Designing a helical minibinder against an MqsR-family toxin

The surface at stake here is a shallow patch where helices of the target lie beside a strand-built sheet. Its middle is mostly apolar, with exposed isoleucine, methionine, leucine and valine side chains, while lysines and serines line one side. The target is a bacterial MqsR-family toxin, the toxin half of a type II toxin-antitoxin system. The binder is a 93-residue helical minibinder that covers this patch with its first and fourth helices. Every structure here is a model, and every change in binding is a computed forecast that no experiment has tested.

Target sequence: MGATYDLGLIKSLVAQNRYLITKSAMQTALEIGFDDVDIIECIVEELAESHFYKTMPAIMAKAVGLWQDVYRIYFRSQHVYLKLQINAQTKAVIISFKEDTSLH

Starting binder sequence: DEPFDEELLLDYEEQLENLFEEAERDPKQIGKLVAKFRVMLDRLSGDRYAASRALRRFLAAAARGDLDAARRVFEEWLLAYIRAQRAKEEARQ

A model of the two together, with the target as the first chain:
């Protein structure tokens, strides 16, 4: 079972500056030493389909059909848990960017 | 009459999920979870009666350490809120 959203499209949207990072994703990324530039680099340059973990049936998916794809990647000495979607305005949304504690 | 704000809702869903995970690992964090739920209810400006009822149910579940029940209260309230807000947006068209 593959991702809901095409990763190539996500990368293209992010590279075109058509993305949003949620406040909680920015906060948790900063806690593990990454700023917005690092998040963009991780997604555009490092993230691959092989990092796809699962699609989540979130409350937003139930309510408005906004599914969320989860990726797990080793990036710059950190195990990172990413949660991504594409919204109705065709922007990539970084919902989570945090330490992947399931590998501890 | 506020516009439907998907980004704010996604952010609250993620914040609460993170705090539930913390409280599951460390019950001393239940206070932070309760505080965030209260803040969300105030910020989203939903039906005051529904919010008050949800808060009472959430507090009762948290007080007995039943994080699964607290999570169900949160999810139920948020889903109802989103559906109500979407219905209001559609009615304006």
């Amino acid at each position: 079972m593959g991702a809901t959203y095409d990763l190539g499209l996500i990368k293209s949207l992010v590279a075109q500056n058509r993305y949003l990072i949620t406040k909680s994703a920015m906060q948790t990324a900063l806690e593990i030493g990454f700023d917005d530039v690092d998040i963009i680099e991780c997604i555009v340059e490092e993230l691959a389909e092989s990092h796809f973990y699962k699609t989540m049936p979130a409350i937003m998916a139930k309510a408005v059909g906004l599914w969320q794809d989860v990726y797990r990647i080793y990036f710059r000495s950190q195990h990172v848990y990413l949660k991504l979607q594409i919204n109705a305005q065709t922007k990539a949304v970084i919902i989570s960017f945090k330490e992947d504690t399931s590998l501890h | 009459d506020e516009p439907f704000d998907e980004e704010l809702l996604l952010d609250y869903e993620e914040q609460l999920e993170n705090l539930f995970e913390e409280a599951e690992r460390d019950p001393k964090q239940i206070g932070k979870l309760v505080a965030k739920f209260r803040v969300m209810l105030d910020r989203l400006s939903g039906d005051r009666y529904a919010a008050s009822r949800a808060l009472r149910r959430f507090l009762a579940a948290a007080a007995r350490g039943d994080l699964d029940a607290a999570r169900r209260v949160f999810e139920e309230w948020l889903l109802a809120y989103i559906r109500a807000q979407r219905a209001k947006e559609e009615a304006r068209q």

In the starting model, binder helix 1 ran across both kinds of surface. Its L10 sat against target M60, E7 touched L20, and E13 hydrogen-bonded to the backbone of I59. D11 hydrogen-bonded to S24, and E14 formed salt bridges with K83 and K98, the latter also paired with binder E21. Binder helix 4 added an apolar face: L78 and L79 met target I59, L79 also reached K62 and A63, I82 covered M60 and A63, and R86 lay along V64. Each design below altered the working design, which was replaced only when a new one was predicted to do better.

The first design carried E6R+L10Y, both on helix 1. It was predicted to bind more weakly, so the starting binder remained the working design. E6 had rested on target M60 and L66, and L10 on M60; neither replacement settled into a reliable position in the model. The larger, more polar tyrosine may have suited the space by M60 poorly, but the two changes were not separated.

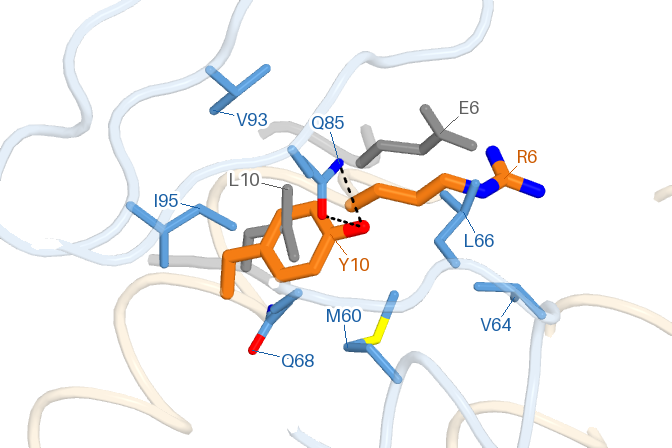
Binder E6R and L10Y, with the old side chains in gray, the new ones in orange and target residues including M60, L66 and I95 in blue. In every panel, a dashed line is a polar contact in that particular model; a bond that most other predictions lack is treated as absent in the text.

The next design combined L9F+E13Y, again on helix 1. The modelled interaction got weaker, and the working design was kept. L9 had only grazed target M60, whereas E13 had hydrogen-bonded to the backbone of I59 and lain against its side chain. Neither aromatic residue was placed dependably. Loss of the E13 contacts is a plausible reason, though L9F could have contributed.

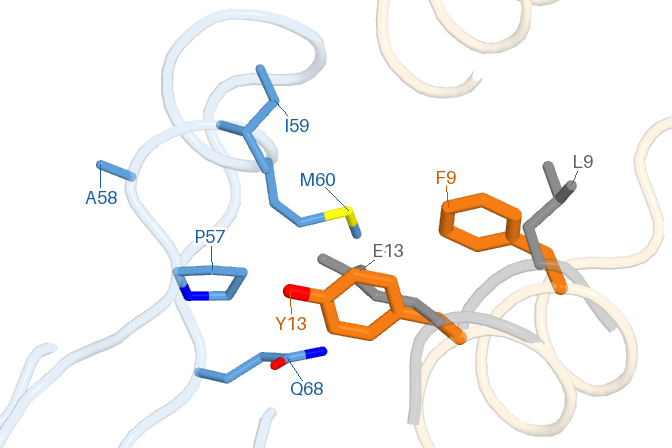
Binder L9F and E13Y near target I59 and M60.

A single substitution followed, E7F, near the start of helix 1. This design was predicted to bind more tightly and became the working design. E7 had touched only target L20; F7 covered L20, I21, T22 and V93. The likely reason is that a large aromatic ring suits this mainly apolar pocket better than a charged carboxylate does.

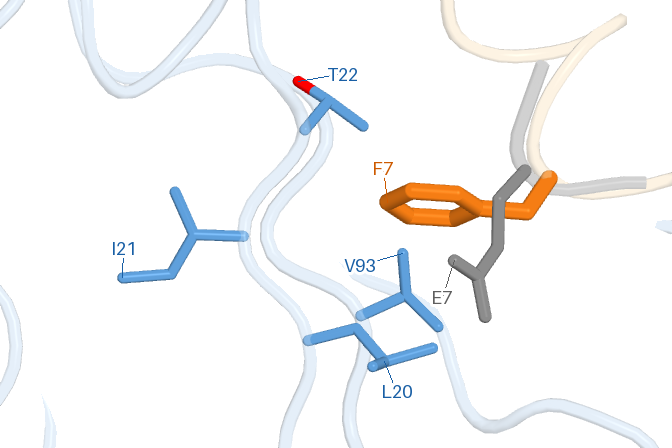
Binder E7F beside target L20, I21, T22 and V93.

On helix 4, L78K exchanged an apolar side chain for a charged one. The design was expected to be a much weaker binder, and the working design stood. L78 had sat against target I59, while the model could not place K78 with any certainty. A positive charge probably gains little beside an isoleucine and gives up the apolar contact.

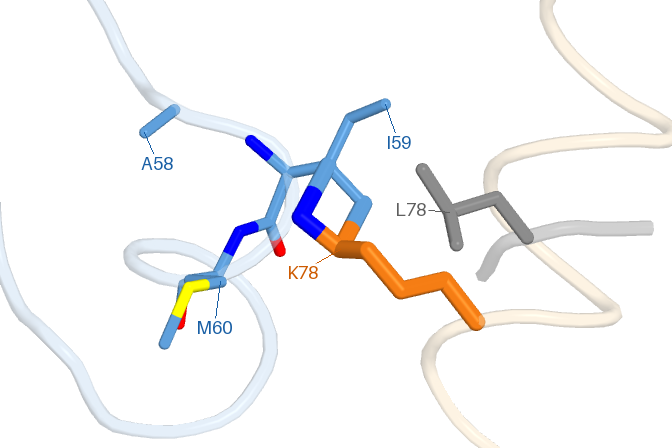
Binder L78K facing target A58, I59 and M60.

L9V+Q29G paired a trimmed side chain on helix 1 with a change on helix 2. Predicted binding was essentially level, and the working design was not replaced. V9 kept the contact with target M60 that L9 had made, and position 29 had no lasting contact with the target either before or after. Binder F4 and F74 picked up contacts with M60 and I59, without a clear predicted benefit.

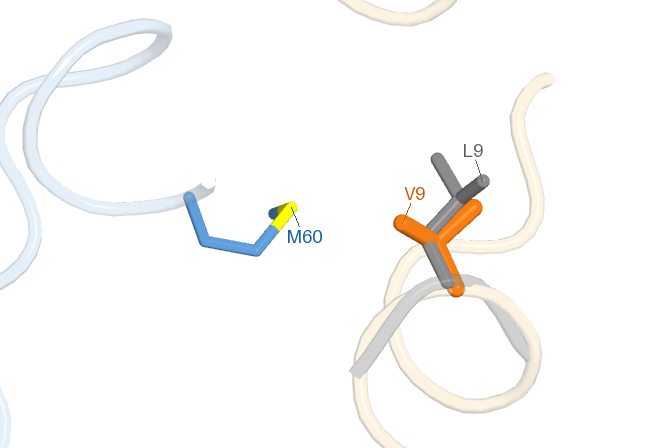
Binder L9V next to target M60.

L10W+R86Y placed aromatic residues on helix 1 and helix 4 together. This pair was predicted to diminish binding severely, leaving the working design in place. L10 had rested on target M60 and R86 on V64, and neither new side chain found a trustworthy position. Tryptophan may simply be too bulky beside M60, but the drop cannot be assigned to either position.

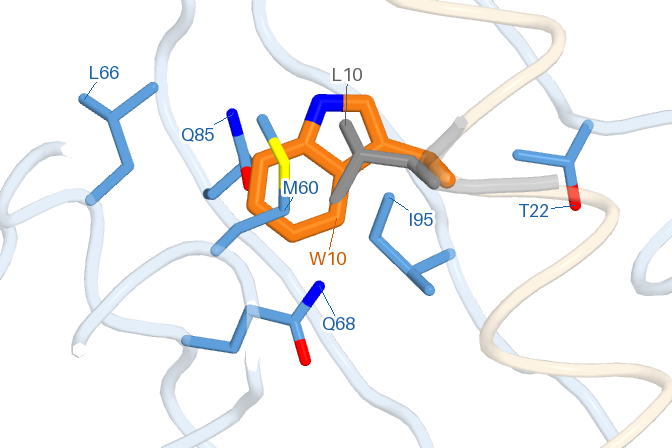
Binder L10W near target M60, L66 and I95.

L9V returned in the next design, this time joined by E14D, one turn further along helix 1. The pair was predicted to boost binding and was carried forward. V9 still touched target M60. E14 had bridged K83 and K98 and hydrogen-bonded to S96; the shorter D14 kept K83 and S96, gave up K98, and added a hydrogen bond to S24. Binder N18 also gained a bond to S24, while D11 lost one. The closer fit of the shorter acid is a possible cause, though this pair alone does not prove it.

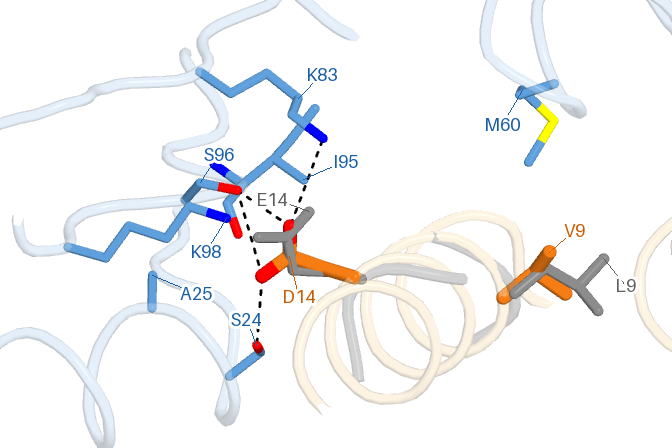
Binder L9V and E14D, with target S24, M60, K83, S96 and K98.

L79Q+R86Q put two glutamines on helix 4. The design was expected to be a weaker binder, and the working design stayed. L79 had pressed against target I59, K62 and A63, but Q79 made only faint contact with the same three. Q86 still lay along V64. The polar amide at position 79 is therefore the likelier culprit, without being isolated.

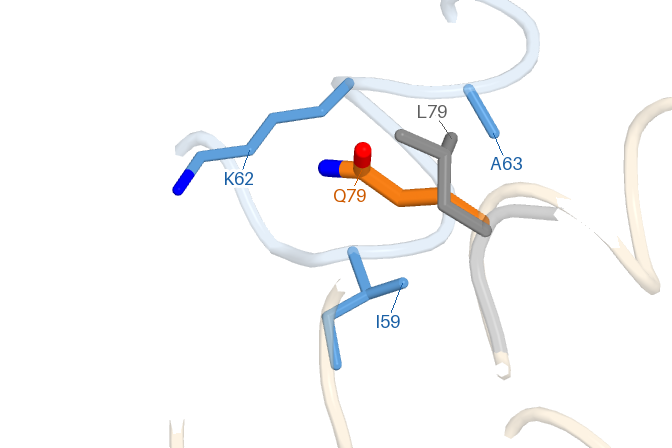
Binder L79Q near target I59, K62 and A63.

L10I changed only the shape of an apolar side chain on helix 1. The modelled interaction got stronger, and this became the working design. Both L10 and I10 touched target M60 and I95, so the listed contacts do not explain the gain. A better fit of the branched side chain is possible, but that is a guess.

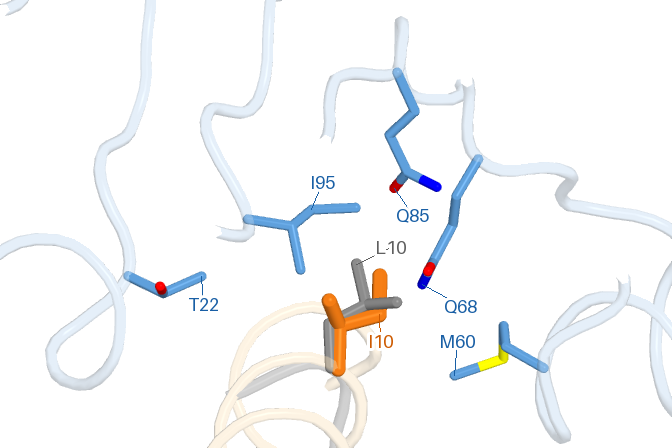
Binder L10I between target M60 and I95.

D5N removed a negative charge from the loop ahead of helix 1. Predicted binding was practically unchanged, and the working design was retained. Neither D5 nor N5 kept any contact with the target, which fits the flat result.

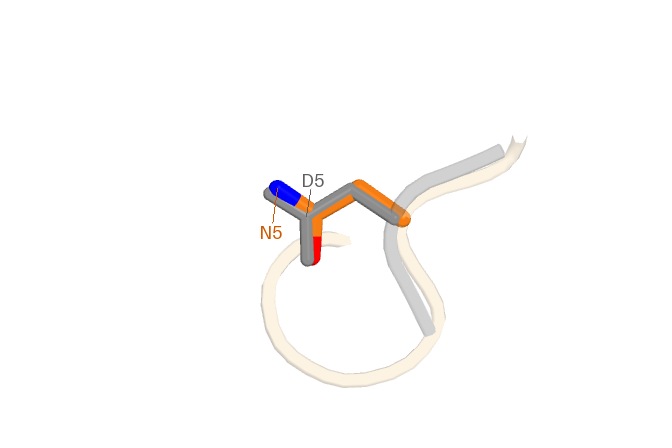
Binder D5N, with no target residue close enough to be shown.

V9L+I82Y restored the original leucine on helix 1 and brought a tyrosine into helix 4. The design was predicted to bind far more weakly, and it was set aside. L9 still touched target M60. Y82 kept M60 and A63 and even added V64, yet binder I10 lost its contact with M60 and R86 its contact with V64. The bulkier tyrosine may have disturbed these neighbors, although V9L changed at the same time.

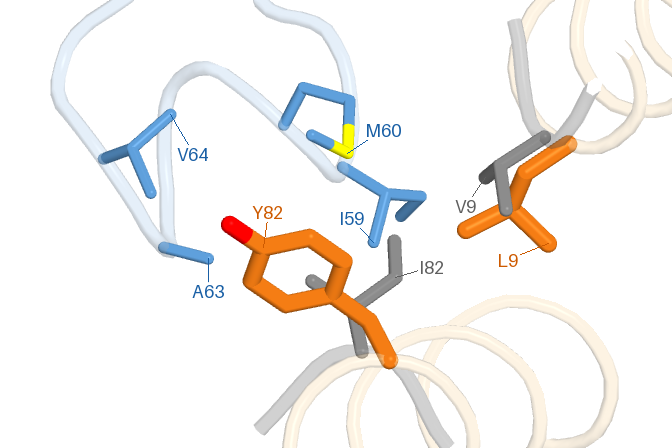
Binder V9L and I82Y, with target I59, M60, A63 and V64.

E6P+R86L replaced a charged residue near each end of the binder. It was predicted to boost binding and became the working design. P6 had little of the contact with target M60 and L66 that E6 had made, while L86 lay on V64 as R86 had. Binder I82 also gained contact with I59. An apolar leucine beside a valine is a sensible match, but the gain belongs to the pair.

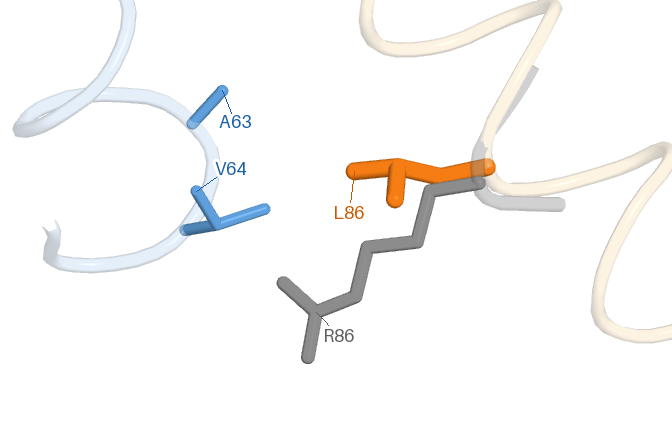
Binder R86L next to target A63 and V64.

F7R put a long, positively charged side chain at position 7. The modelled interaction got much weaker, and the working design held. F7 had covered target L20, I21, T22 and V93, and R7 could not be placed with confidence. A charge is probably a poor substitute for an aromatic ring in this mostly apolar pocket.

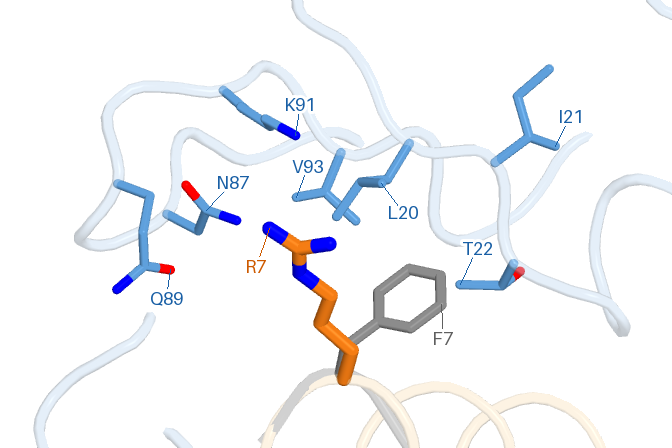
Binder F7R, laid onto the earlier design's pose, near target L20, I21, T22 and V93.

L78M swapped one apolar side chain for another on helix 4. The design was predicted to bind about as well as before, so the working design was kept. L78 had touched target I59, while M78 held no lasting contact. The lost contact alone would not have foretold this level result; perhaps staying apolar was enough.

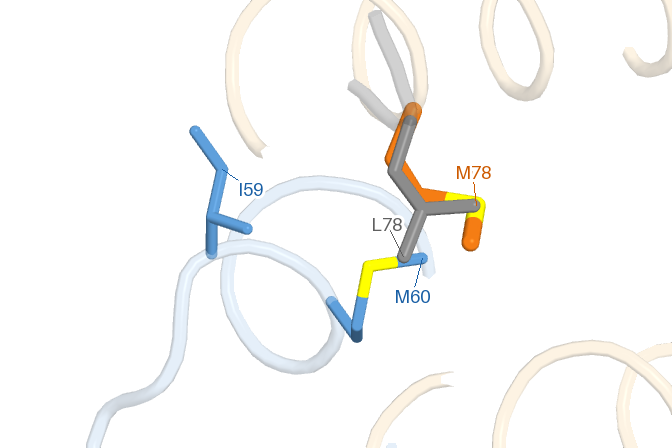
Binder L78M near target I59 and M60.

D14E lengthened the acid on helix 1 by one carbon. It was expected to be a far weaker binder, and D14 was kept. E14 regained the salt bridge with target K98 and held those with K83 and S96's hydrogen bond, but lost the hydrogen bond to S24, as did binder N18. D11 gained one there. The shorter acid's fit around S24 seems to have mattered more than the extra lysine.

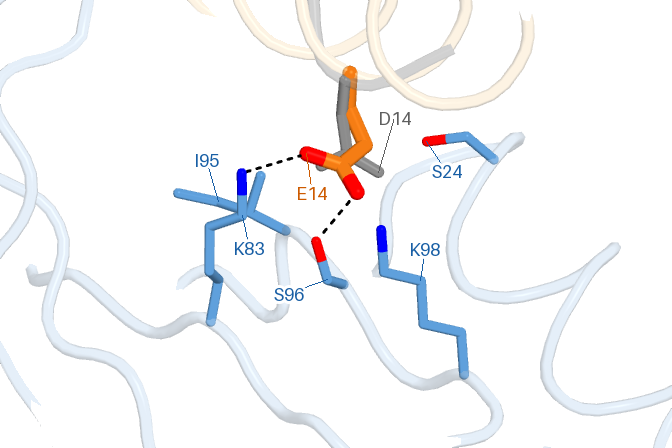
Binder D14E among target S24, K83, S96 and K98.

D11E made the same small extension one turn earlier. This design was predicted to diminish binding sharply, and the working design remained. D11 had touched target T22 and K23 and hydrogen-bonded to the backbone of K23 and S24; E11 had no dependable position. The charge was unchanged, so the added length is the likely problem.

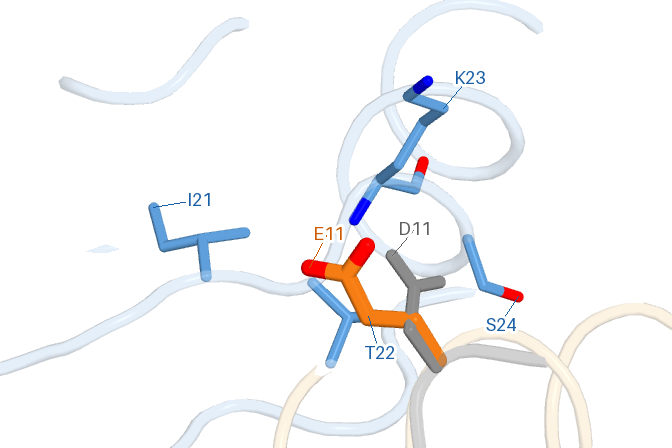
Binder D11E, laid onto the earlier design's pose, near target T22, K23 and S24.

D14T+I82Y changed both helices at once. The pair was predicted to bind far more weakly, and the working design was unchanged. D14 had bridged target K83 and hydrogen-bonded to S24 and S96, while I82 had covered I59, M60 and A63. Neither replacement was placed reliably. Threonine cannot supply the negative charge that paired with K83, but the tyrosine may share the blame.

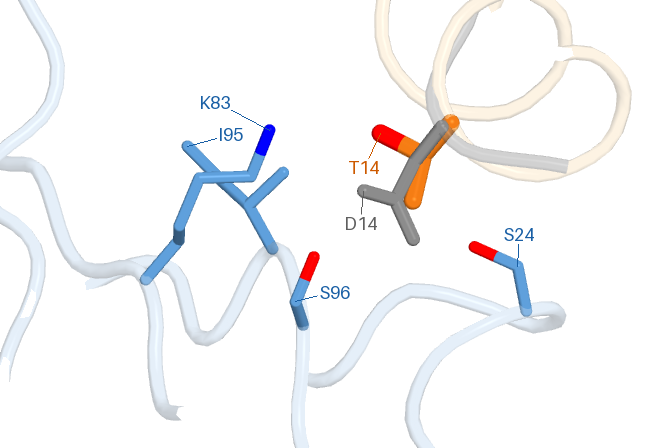
Binder D14T near target S24, K83, I95 and S96.

F7I kept position 7 apolar but removed its ring. It was predicted to be a much weaker binder, and F7 was retained. I7 still met target L20 and V93 but no longer I21 or T22. Binder F4 also lost M60, and D14 its hydrogen bond to S24. The smaller side chain probably filled too little of the pocket.

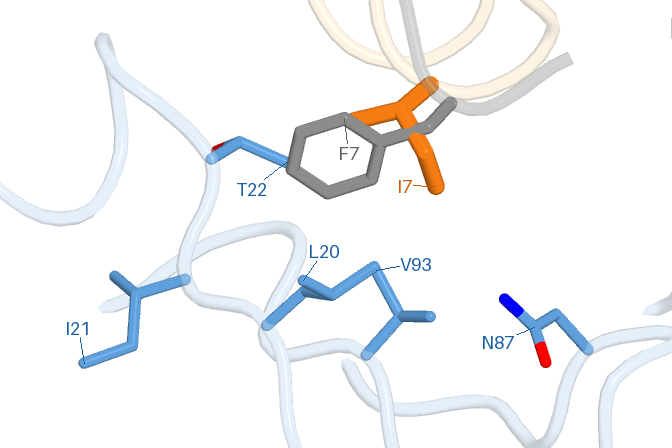
Binder F7I beside target L20, I21, T22 and V93.

The best design overall was therefore the one carrying E6P, E7F, L9V, L10I, E14D and R86L, predicted to bind far more tightly than the starting binder.

Final binder sequence: DEPFDPFLVIDYEDQLENLFEEAERDPKQIGKLVAKFRVMLDRLSGDRYAASRALRRFLAAAARGDLDAARRVFEEWLLAYIRAQLAKEEARQ

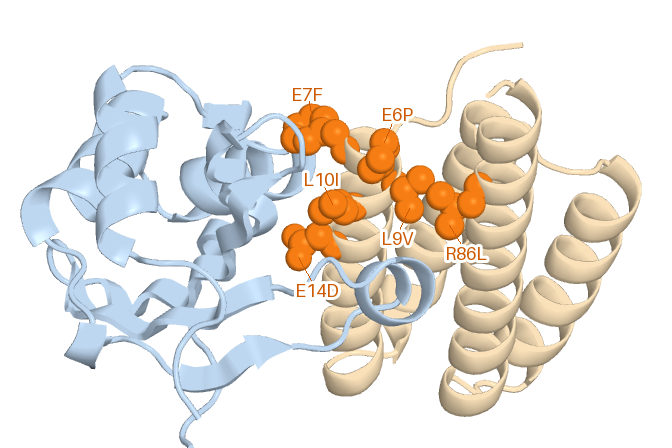
The whole final complex, with the target in pale blue, the binder in pale orange and the changed side chains as orange spheres.

Taken together, the predictions favor a binder that matches each part of this surface separately. Against target L20, I21, T22 and V93, they favor phenylalanine at position 7; glutamate, arginine and isoleucine there all fared worse. Beside S24, S96 and K83, they favor aspartate at position 14, since glutamate alone was costly. Aspartate at position 11 also looks worth keeping, as one added carbon was predicted to hurt badly.

Around M60 and I95, compact aliphatic side chains are favored: isoleucine at position 10, with valine or leucine apparently acceptable at position 9. Aromatic residues at these positions did poorly, but always alongside another change. On helix 4, position 78 should stay apolar, with leucine and methionine predicted to be equivalent and lysine harmful. Leucine at 79 and isoleucine at 82 suit I59, M60 and A63, though the case against glutamine and tyrosine there rests on paired changes. Leucine at 86 suits V64, with its benefit still entangled with proline at 6. E13, which bonds to the backbone of I59, also looks worth keeping, on similarly shared evidence. The main things to avoid are charge in the apolar pockets, extra length on the acids facing K23 and S24, and bulk near M60. Positions without target contact, such as 5, offered little predicted return.